The target is a histone acetyltransferase sequence: MVKWGLDDDSNSQGGEASKSPQESQRLGIQYLVYACQCRNAKCSRPSCQDVKTVVRHTKACKRKTNGGCPVCKPLIDLIGCYHAKHCQENKCPVPFCLKIKHKLRQLQHLRQLQHRLQLLRQQQAQMMRRRRRRRRMMMASIPPPG

The starting binder is an antibody Fv: VH: QVQLQESGPGLVKPSETLSLTCTVSGFSINRDTWHWVRQAPGKGLEWLGVIFPIGLTMYNTPFTSRLTISVDTSKNQFSLKLSSVTAADTAVYYCARGDGGAIAHWGQGTLVTVSS VL: EIVLTQSPDFQSVTPKEKVTITCRASQSIEDYLHWYQQKPDQSPKLLIKHATELESGIPSRFSGSGSGTDFTLTINSLEAEDAATYYCQQSDFMPYTFGQGTKLEIK

Structure prediction before any mutation:
Amino acid sequence: MVKWGLDDDSNSQGGEASKSPQESQRLGIQYLVYACQCRNAKCSRPSCQDVKTVVRHTKACKRKTNGGCPVCKPLIDLIGCYHAKHCQENKCPVPFCLKIKHKLRQLQHLRQLQHRLQLLRQQQAQMMRRRRRRRRMMMASIPPPG
Amino acid sequence: QVQLQESGPGLVKPSETLSLTCTVSGFSINRDTWHWVRQAPGKGLEWLGVIFPIGLTMYNTPFTSRLTISVDTSKNQFSLKLSSVTAADTAVYYCARGDGGAIAHWGQGTLVTVSS
Amino acid sequence: EIVLTQSPDFQSVTPKEKVTITCRASQSIEDYLHWYQQKPDQSPKLLIKHATELESGIPSRFSGSGSGTDFTLTINSLEAEDAATYYCQQSDFMPYTFGQGTKLEIK
Repeated sequence: MVKWGLDDDSNSQGGEASKSPQESQRLGIQYLVYACQCRNAKCSRPSCQDVKTVVRHTKACKRKTNGGCPVCKPLIDLIGCYHAKHCQENKCPVPFCLKIKHKLRQLQHLRQLQHRLQLLRQQQAQMMRRRRRRRRMMMASIPPPG
Repeated sequence: QVQLQESGPGLVKPSETLSLTCTVSGFSINRDTWHWVRQAPGKGLEWLGVIFPIGLTMYNTPFTSRLTISVDTSKNQFSLKLSSVTAADTAVYYCARGDGGAIAHWGQGTLVTVSS
Repeated sequence: EIVLTQSPDFQSVTPKEKVTITCRASQSIEDYLHWYQQKPDQSPKLLIKHATELESGIPSRFSGSGSGTDFTLTINSLEAEDAATYYCQQSDFMPYTFGQGTKLEIK
């Protein structure tokens, strides 16, 4: 198991009141990642025990795949927005990460197909404009009688 | 020392929104869990919800449709909004700091009365 | 949701006696149980966390025991200042829940 992220609070000293919402969410994800890997049930790091309670909930919850769980739903959204898009771990211990990564890859594939279709339509339209322009240029180069 | 202080209106009309703010001093709110707990007069303690440093909020089941807990990191404050209140929501409201699942540091509490 | 049931609801006790209060969980919560004291018109005060860990500044006459579903708070030699309502709270499952409380009064 690979340990990752920032686990030293000294790296976040002094700037917390000025942090952007995106920076606060990224730091929060690092707390989640740390707690998923931590083997100490009584860990003294900030929020680690409380986050482990959330992780334990996700493993036992039967509502999570059907939606409607007030714990799992916000967590899925958070992980999707701030973790799964960038996570390269094939066996990531973060709850829902693997399922979210699979769904994101499917959506990216669909977007790529839609983009290619748009480019092909643009190329066909440009070819038709070039054919019409060449016909006009050829007609205009014919000398007038007289 | 961590210190917590609740503030907000002590009287709220039925059907309106109860709004409270907890000001935290001596510690950054981005590092721990922060809780709201209430106690109706003469009754026991009722856990309302929590906000985590990861931005996740969790609410007790009866409150999931009416309760919002939010944070303002620039003011080192977190807040409670409880919509559509009735007389049953009259209580002393406490904000508190979490510690490993326990609720270790409590504010002094503020009584909110829901009345016409 | 985990229901915590305290016994007794009320107890009138003599100073210097040993007092026990119990908390029973509707399913195992391991040692994720915490005890609080609340004196009249005051905020609750954490006494014991994780079933047995005495908080800093709490008198040693307070102790906690138990795991799984059955937990006990003990006051070995009751002082007059211990007249209060006592609550247990669990943190193993969301939502967190409190017991209904046990009120101790001095005879």

Numbering runs sequentially along each chain, not by an antibody convention. No experiment stands behind these structures or binding outcomes; all are computed predictions.

The site is largely helical. Target Gln49, Asp50 and Thr53 form its polar center, with Arg56 and His57 further along and Lys42, Pro46 and Ser47 in the preceding loop. Target Val51, Val54, Val71 and Pro74 offer a hydrophobic surface to CDR-H2.

## Trial 1: heavy R31E

Heavy Arg31, in CDR-H1, makes a backbone hydrogen bond to target Ser47. R31E leaves the predicted hold on the target about as it was. Glu31 only grazes target Tyr31, Pro46 and Ser47, so that bond appears dispensable. The starting Fv remains the working design.

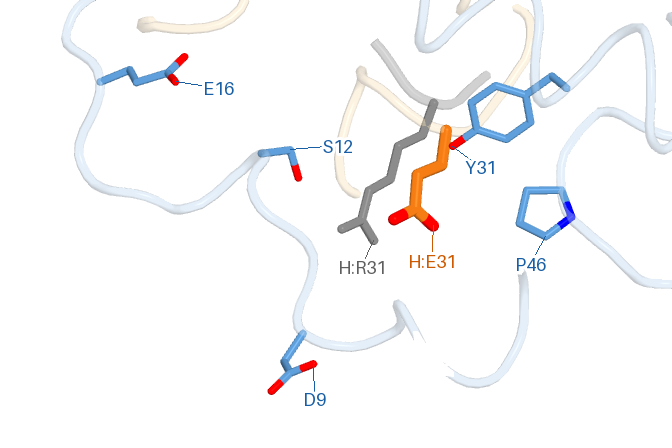
Heavy R31E, old side chain gray and new orange, with target Asp9, Tyr31 and Pro46 among the residues in blue. In every panel, a dashed line is a polar contact in that particular model; only those that persist from model to model count as bonds in the text.

## Trial 2: heavy R31E/M58F

The same charge reversal comes with a substitution at heavy Met58, which lies against target Val54 and Val71. Predicted binding stays put. Phe58 covers the same valines, while the binder shifts and neighboring CDR-H2 residues shed some contacts. The patch seems to accept a ring, at least in this pairing.

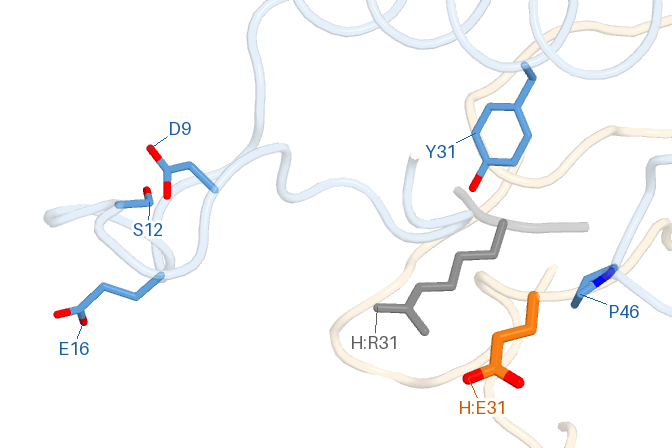
Heavy R31E in the paired variant, with target Asp9, Tyr31 and Pro46.

## Trial 3: light F93D

Light Phe93, in CDR-L3, only brushes target Thr53. In the prediction, F93D helps greatly. Asp93 rests against target His57 and hydrogen bonds to it. A short carboxylate probably suits that imidazole better than an underused phenyl ring, even though the backbone bonds from heavy Arg31 to target Ser47 and heavy Gly101 to target Asp50 disappear. F93D enters the working design.

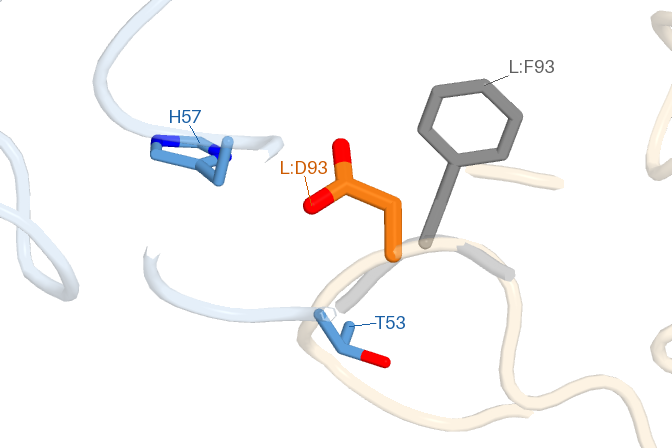
Light F93D with target Thr53 and His57.

## Trial 4: heavy D32E

Heavy Asp32, in CDR-H1, sits against target Pro46. Relative to the working design, D32E leaves modelled complex formation essentially unaffected. The longer Glu32 hardly meets the proline, suggesting that this contact contributes little.

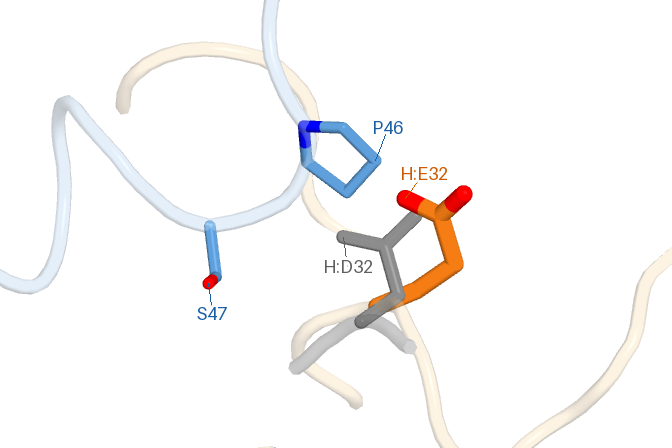
Heavy D32E beside target Pro46 and Ser47.

## Trial 5: heavy F52Y/I54V

In CDR-H2, heavy Phe52 covers target Asp50, Val51 and Val54, while heavy Ile54 meets target Gly28 and Leu78. F52Y/I54V loosens the predicted hold. Tyr52 keeps the ring contacts and adds a hydrogen bond to the target Asp50 backbone, while heavy Val54 no longer reaches Leu78. Burying a hydroxyl may cost more than its bond returns, but neither substitution is tested alone.

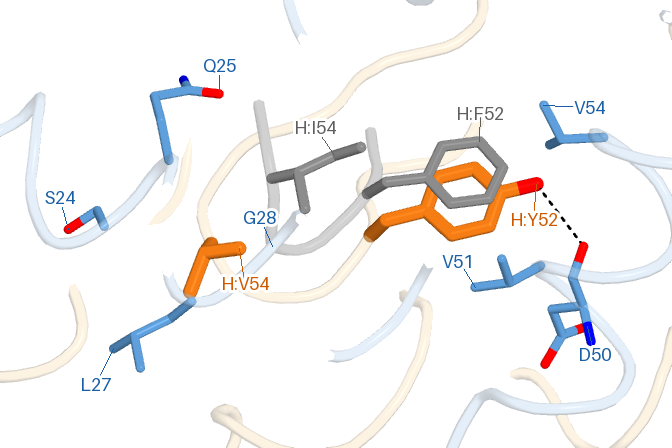
Heavy F52Y/I54V with target Gly28, Asp50, Val51 and Val54.

## Trial 6: light D93Y

D93Y puts an aromatic ring where light Asp93 bonds to target His57. Computed binding drops sharply. Tyr93 still touches the histidine and hydrogen bonds to it, so the contacts do not explain the loss. Aspartate's charge or compactness may be what counts.

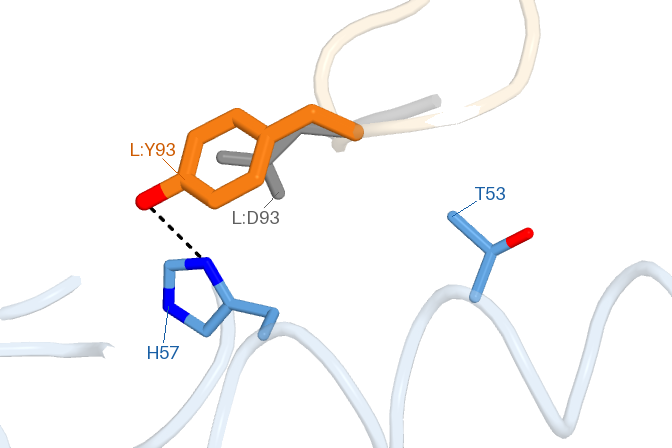
Light D93Y with target Thr53 and His57.

## Trial 7: light D93E

D93E lengthens the light-chain partner of target His57 by a methylene, keeping its charge. The change is predicted to hurt. Glu93 loses the histidine and only skims target Thr53. Charge alone appears insufficient: the carboxylate probably has to sit at aspartate's distance from the backbone.

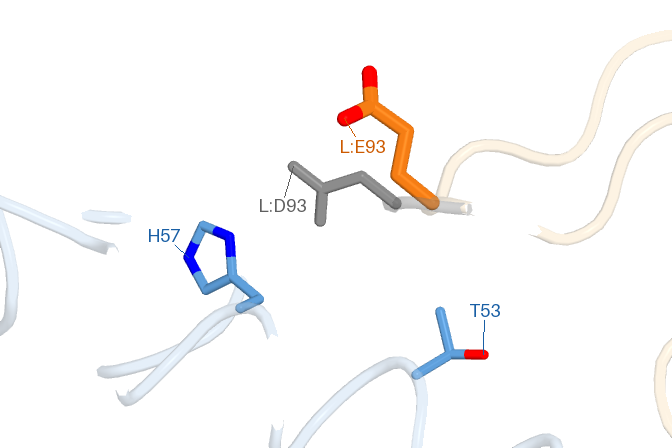
Light D93E with target Thr53 and His57.

## Trial 8: heavy D32R

D32R reverses the charge of heavy Asp32, next to target Pro46. Modelled complex formation is about as favorable as before. Arg32 keeps the proline contact and forms a salt bridge with target Asp9, but the binder shifts, losing contacts with target Ser47 and Lys42. Gains and losses may cancel.

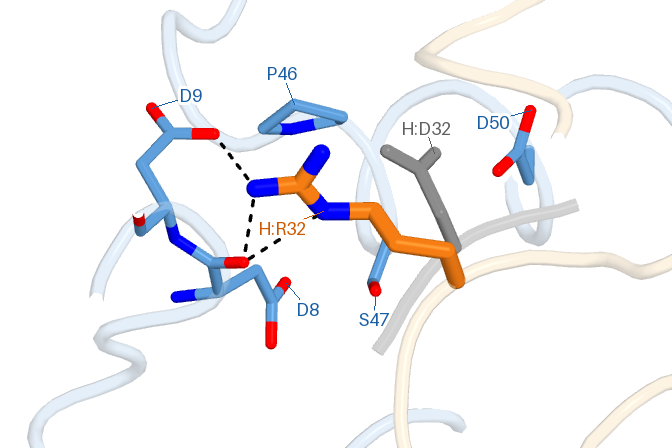
Heavy D32R with target Asp8, Asp9, Pro46 and Ser47.

## Trial 9: heavy G100H/light Y96N

Heavy Gly100, in CDR-H3, lies just within reach of target Gln49 and Asp50, and light Tyr96, in CDR-L3, hydrogen bonds to Asp50. Together, G100H/Y96N leave the predicted grip looser. His100 meets target Ser44 and Gln49, but Asn96 finds no lasting partner, and heavy Thr33 also loses its bond to Asp50. Depriving that carboxylate of side-chain donors is a plausible cause, though the substitutions cannot be separated.

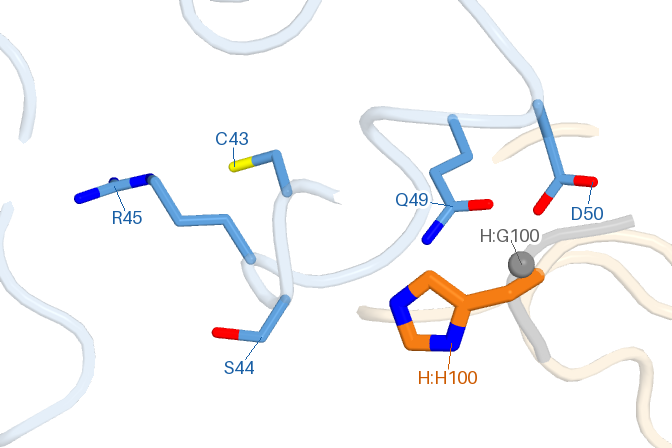
Heavy G100H with target Ser44, Gln49 and Asp50.

## Trial 10: heavy I54L

I54L moves the branch point of heavy Ile54, which touches target Gly28 and Leu78. Expected binding stays level. Leu54 keeps both and adds target Ile29, while heavy Arg31 gains a salt bridge to target Asp8. Extra contact along this edge seems to buy little.

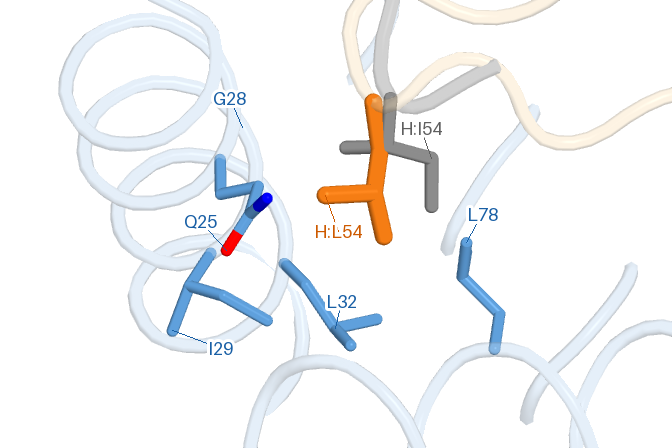
Heavy I54L with target Gly28, Ile29 and Leu78.

## Trial 11: light D92Y

Light Asp92, in CDR-L3, holds target Arg56 through a salt bridge and a backbone hydrogen bond. D92Y seems to do little to predicted binding. Tyr92 preserves the backbone bond and lies along the arginine, perhaps making up for the lost charge pair.

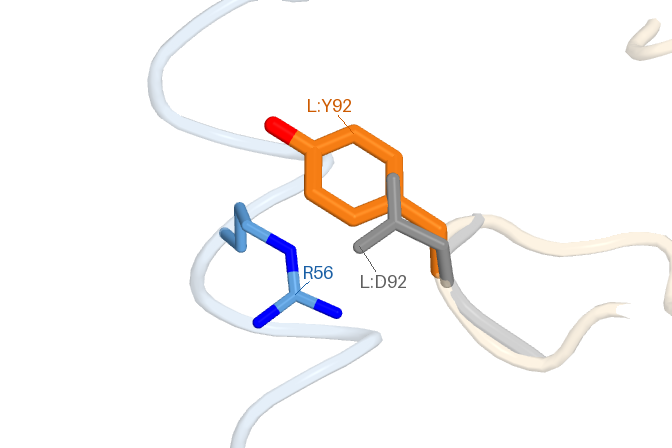
Light D92Y beside target Arg56.

## Trial 12: heavy D32Y/G101N

Heavy Asp32 contacts target Pro46, and heavy Gly101, in CDR-H3, now scarcely reaches target Asp50. Relative to the working design, D32Y/G101N is predicted to favor complex formation. Tyr32 stays on the proline. Asn101 nestles against target Gln49 and hydrogen bonds to its backbone, as well as to target Asp50 and Thr53. An amide that both donates and accepts should suit this polar center, but Tyr32 may share the credit. Both are carried forward.

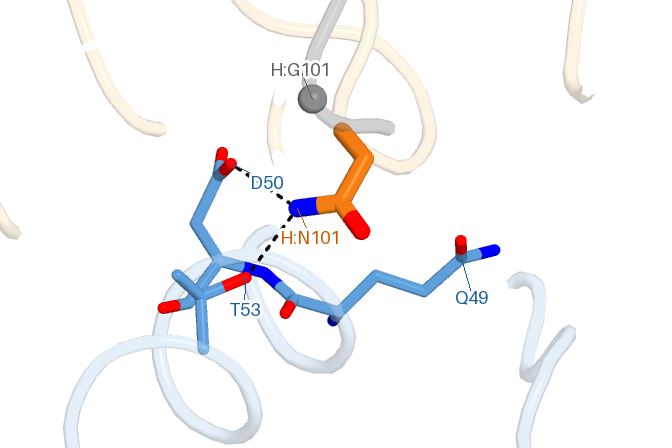
Heavy G101N with target Gln49, Asp50 and Thr53.

## Trial 13: light M94Y

Light Met94, in CDR-L3, leans on target Val54. M94Y leaves the computed hold much the same. Tyr94 spans target Thr53 and Val54, but light Ser91 loses its backbone bond to Thr53, possibly an even trade.

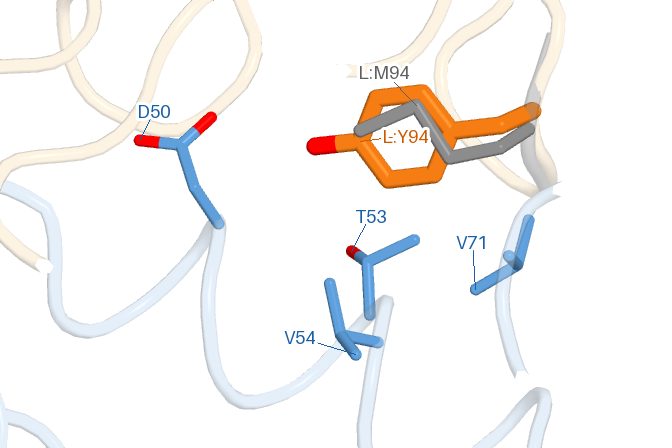
Light M94Y with target Thr53, Val54 and Val71.

## Trial 14: light D92F

D92F removes the light Asp92 carboxylate that pairs with target Arg56. Predicted binding holds steady. Phe92 lies against the arginine and keeps the backbone bond, as tyrosine does, so a polar side chain appears optional.

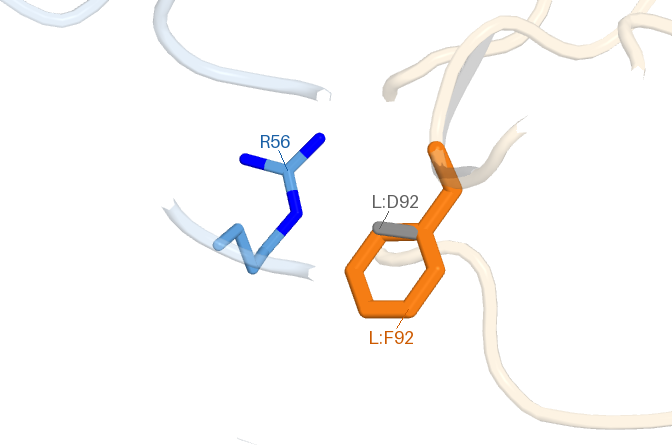
Light D92F beside target Arg56.

## Trial 15: light D92L

D92L offers target Arg56 an aliphatic neighbor in place of light Asp92. The change makes no clear difference to the prediction. Leu92 also contacts the arginine and retains the backbone bond. Every residue tried here shares that bond, which may explain the tolerance.

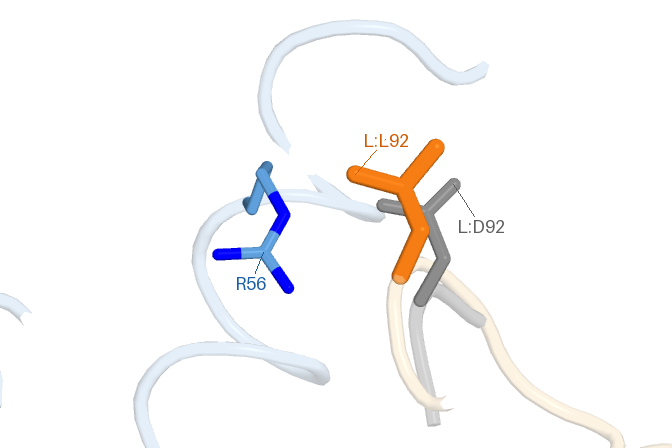
Light D92L beside target Arg56.

## Trial 16: heavy I54G

I54G removes the side chain of heavy Ile54, which now touches target Gly28, Ile29 and Leu78. Modelled complex formation becomes more favorable. Gly54 makes only glancing contact with target Ser24, Gln25, Leu27 and Gly28. Heavy Arg31 regains its backbone bond to target Ser47, while heavy Leu56 leaves target Leu75. These contacts hardly account for the gain; glycine may let CDR-H2 settle with less strain. The substitution is kept.

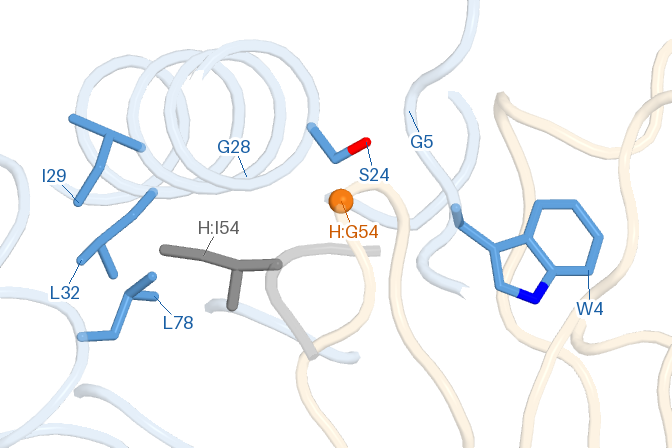
Heavy I54G with target Ser24, Gly28, Ile29 and Leu78.

## The resulting design

The best design combines light F93D with heavy D32Y/I54G/G101N. It is predicted to bind far better than the start, with a confidently modelled interface.

Its sequence is: VH: QVQLQESGPGLVKPSETLSLTCTVSGFSINRYTWHWVRQAPGKGLEWLGVIFPGGLTMYNTPFTSRLTISVDTSKNQFSLKLSSVTAADTAVYYCARGDGNAIAHWGQGTLVTVSS VL: EIVLTQSPDFQSVTPKEKVTITCRASQSIEDYLHWYQQKPDQSPKLLIKHATELESGIPSRFSGSGSGTDFTLTINSLEAEDAATYYCQQSDDMPYTFGQGTKLEIK

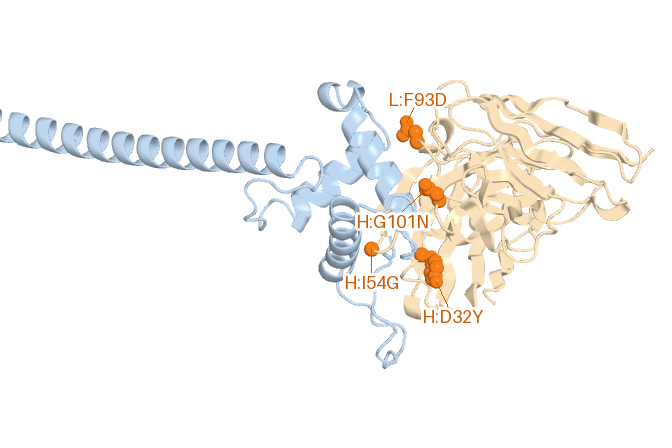
The whole final complex, target pale blue and binder pale orange, with side chains that differ from the start as orange spheres.

The predictions favor compact polar side chains facing the target helix from Gln49 to His57. The clearest preference is aspartate at light 93, opposite His57. Target Asp50 takes hydrogen bonds from heavy Thr33, heavy Asn101 and light Tyr96, with Asn101 tested only alongside heavy Tyr32. Hydrophobic heavy Phe52, Leu56 and Met58 and light Met94 cover the target's valine patch and Pro74, while light Asp31 pairs with target Lys42. Heavy 54 does best as glycine, and light 92 accepts acidic, aromatic or aliphatic residues, its backbone bonded to target Arg56 throughout.

The predictions argue against glutamate or an aromatic ring at light 93, and against the combinations heavy F52Y/I54V and heavy G100H/light Y96N. They show no clear reward for new salt bridges to target Asp8 or Asp9, so the polar center deserves attention first.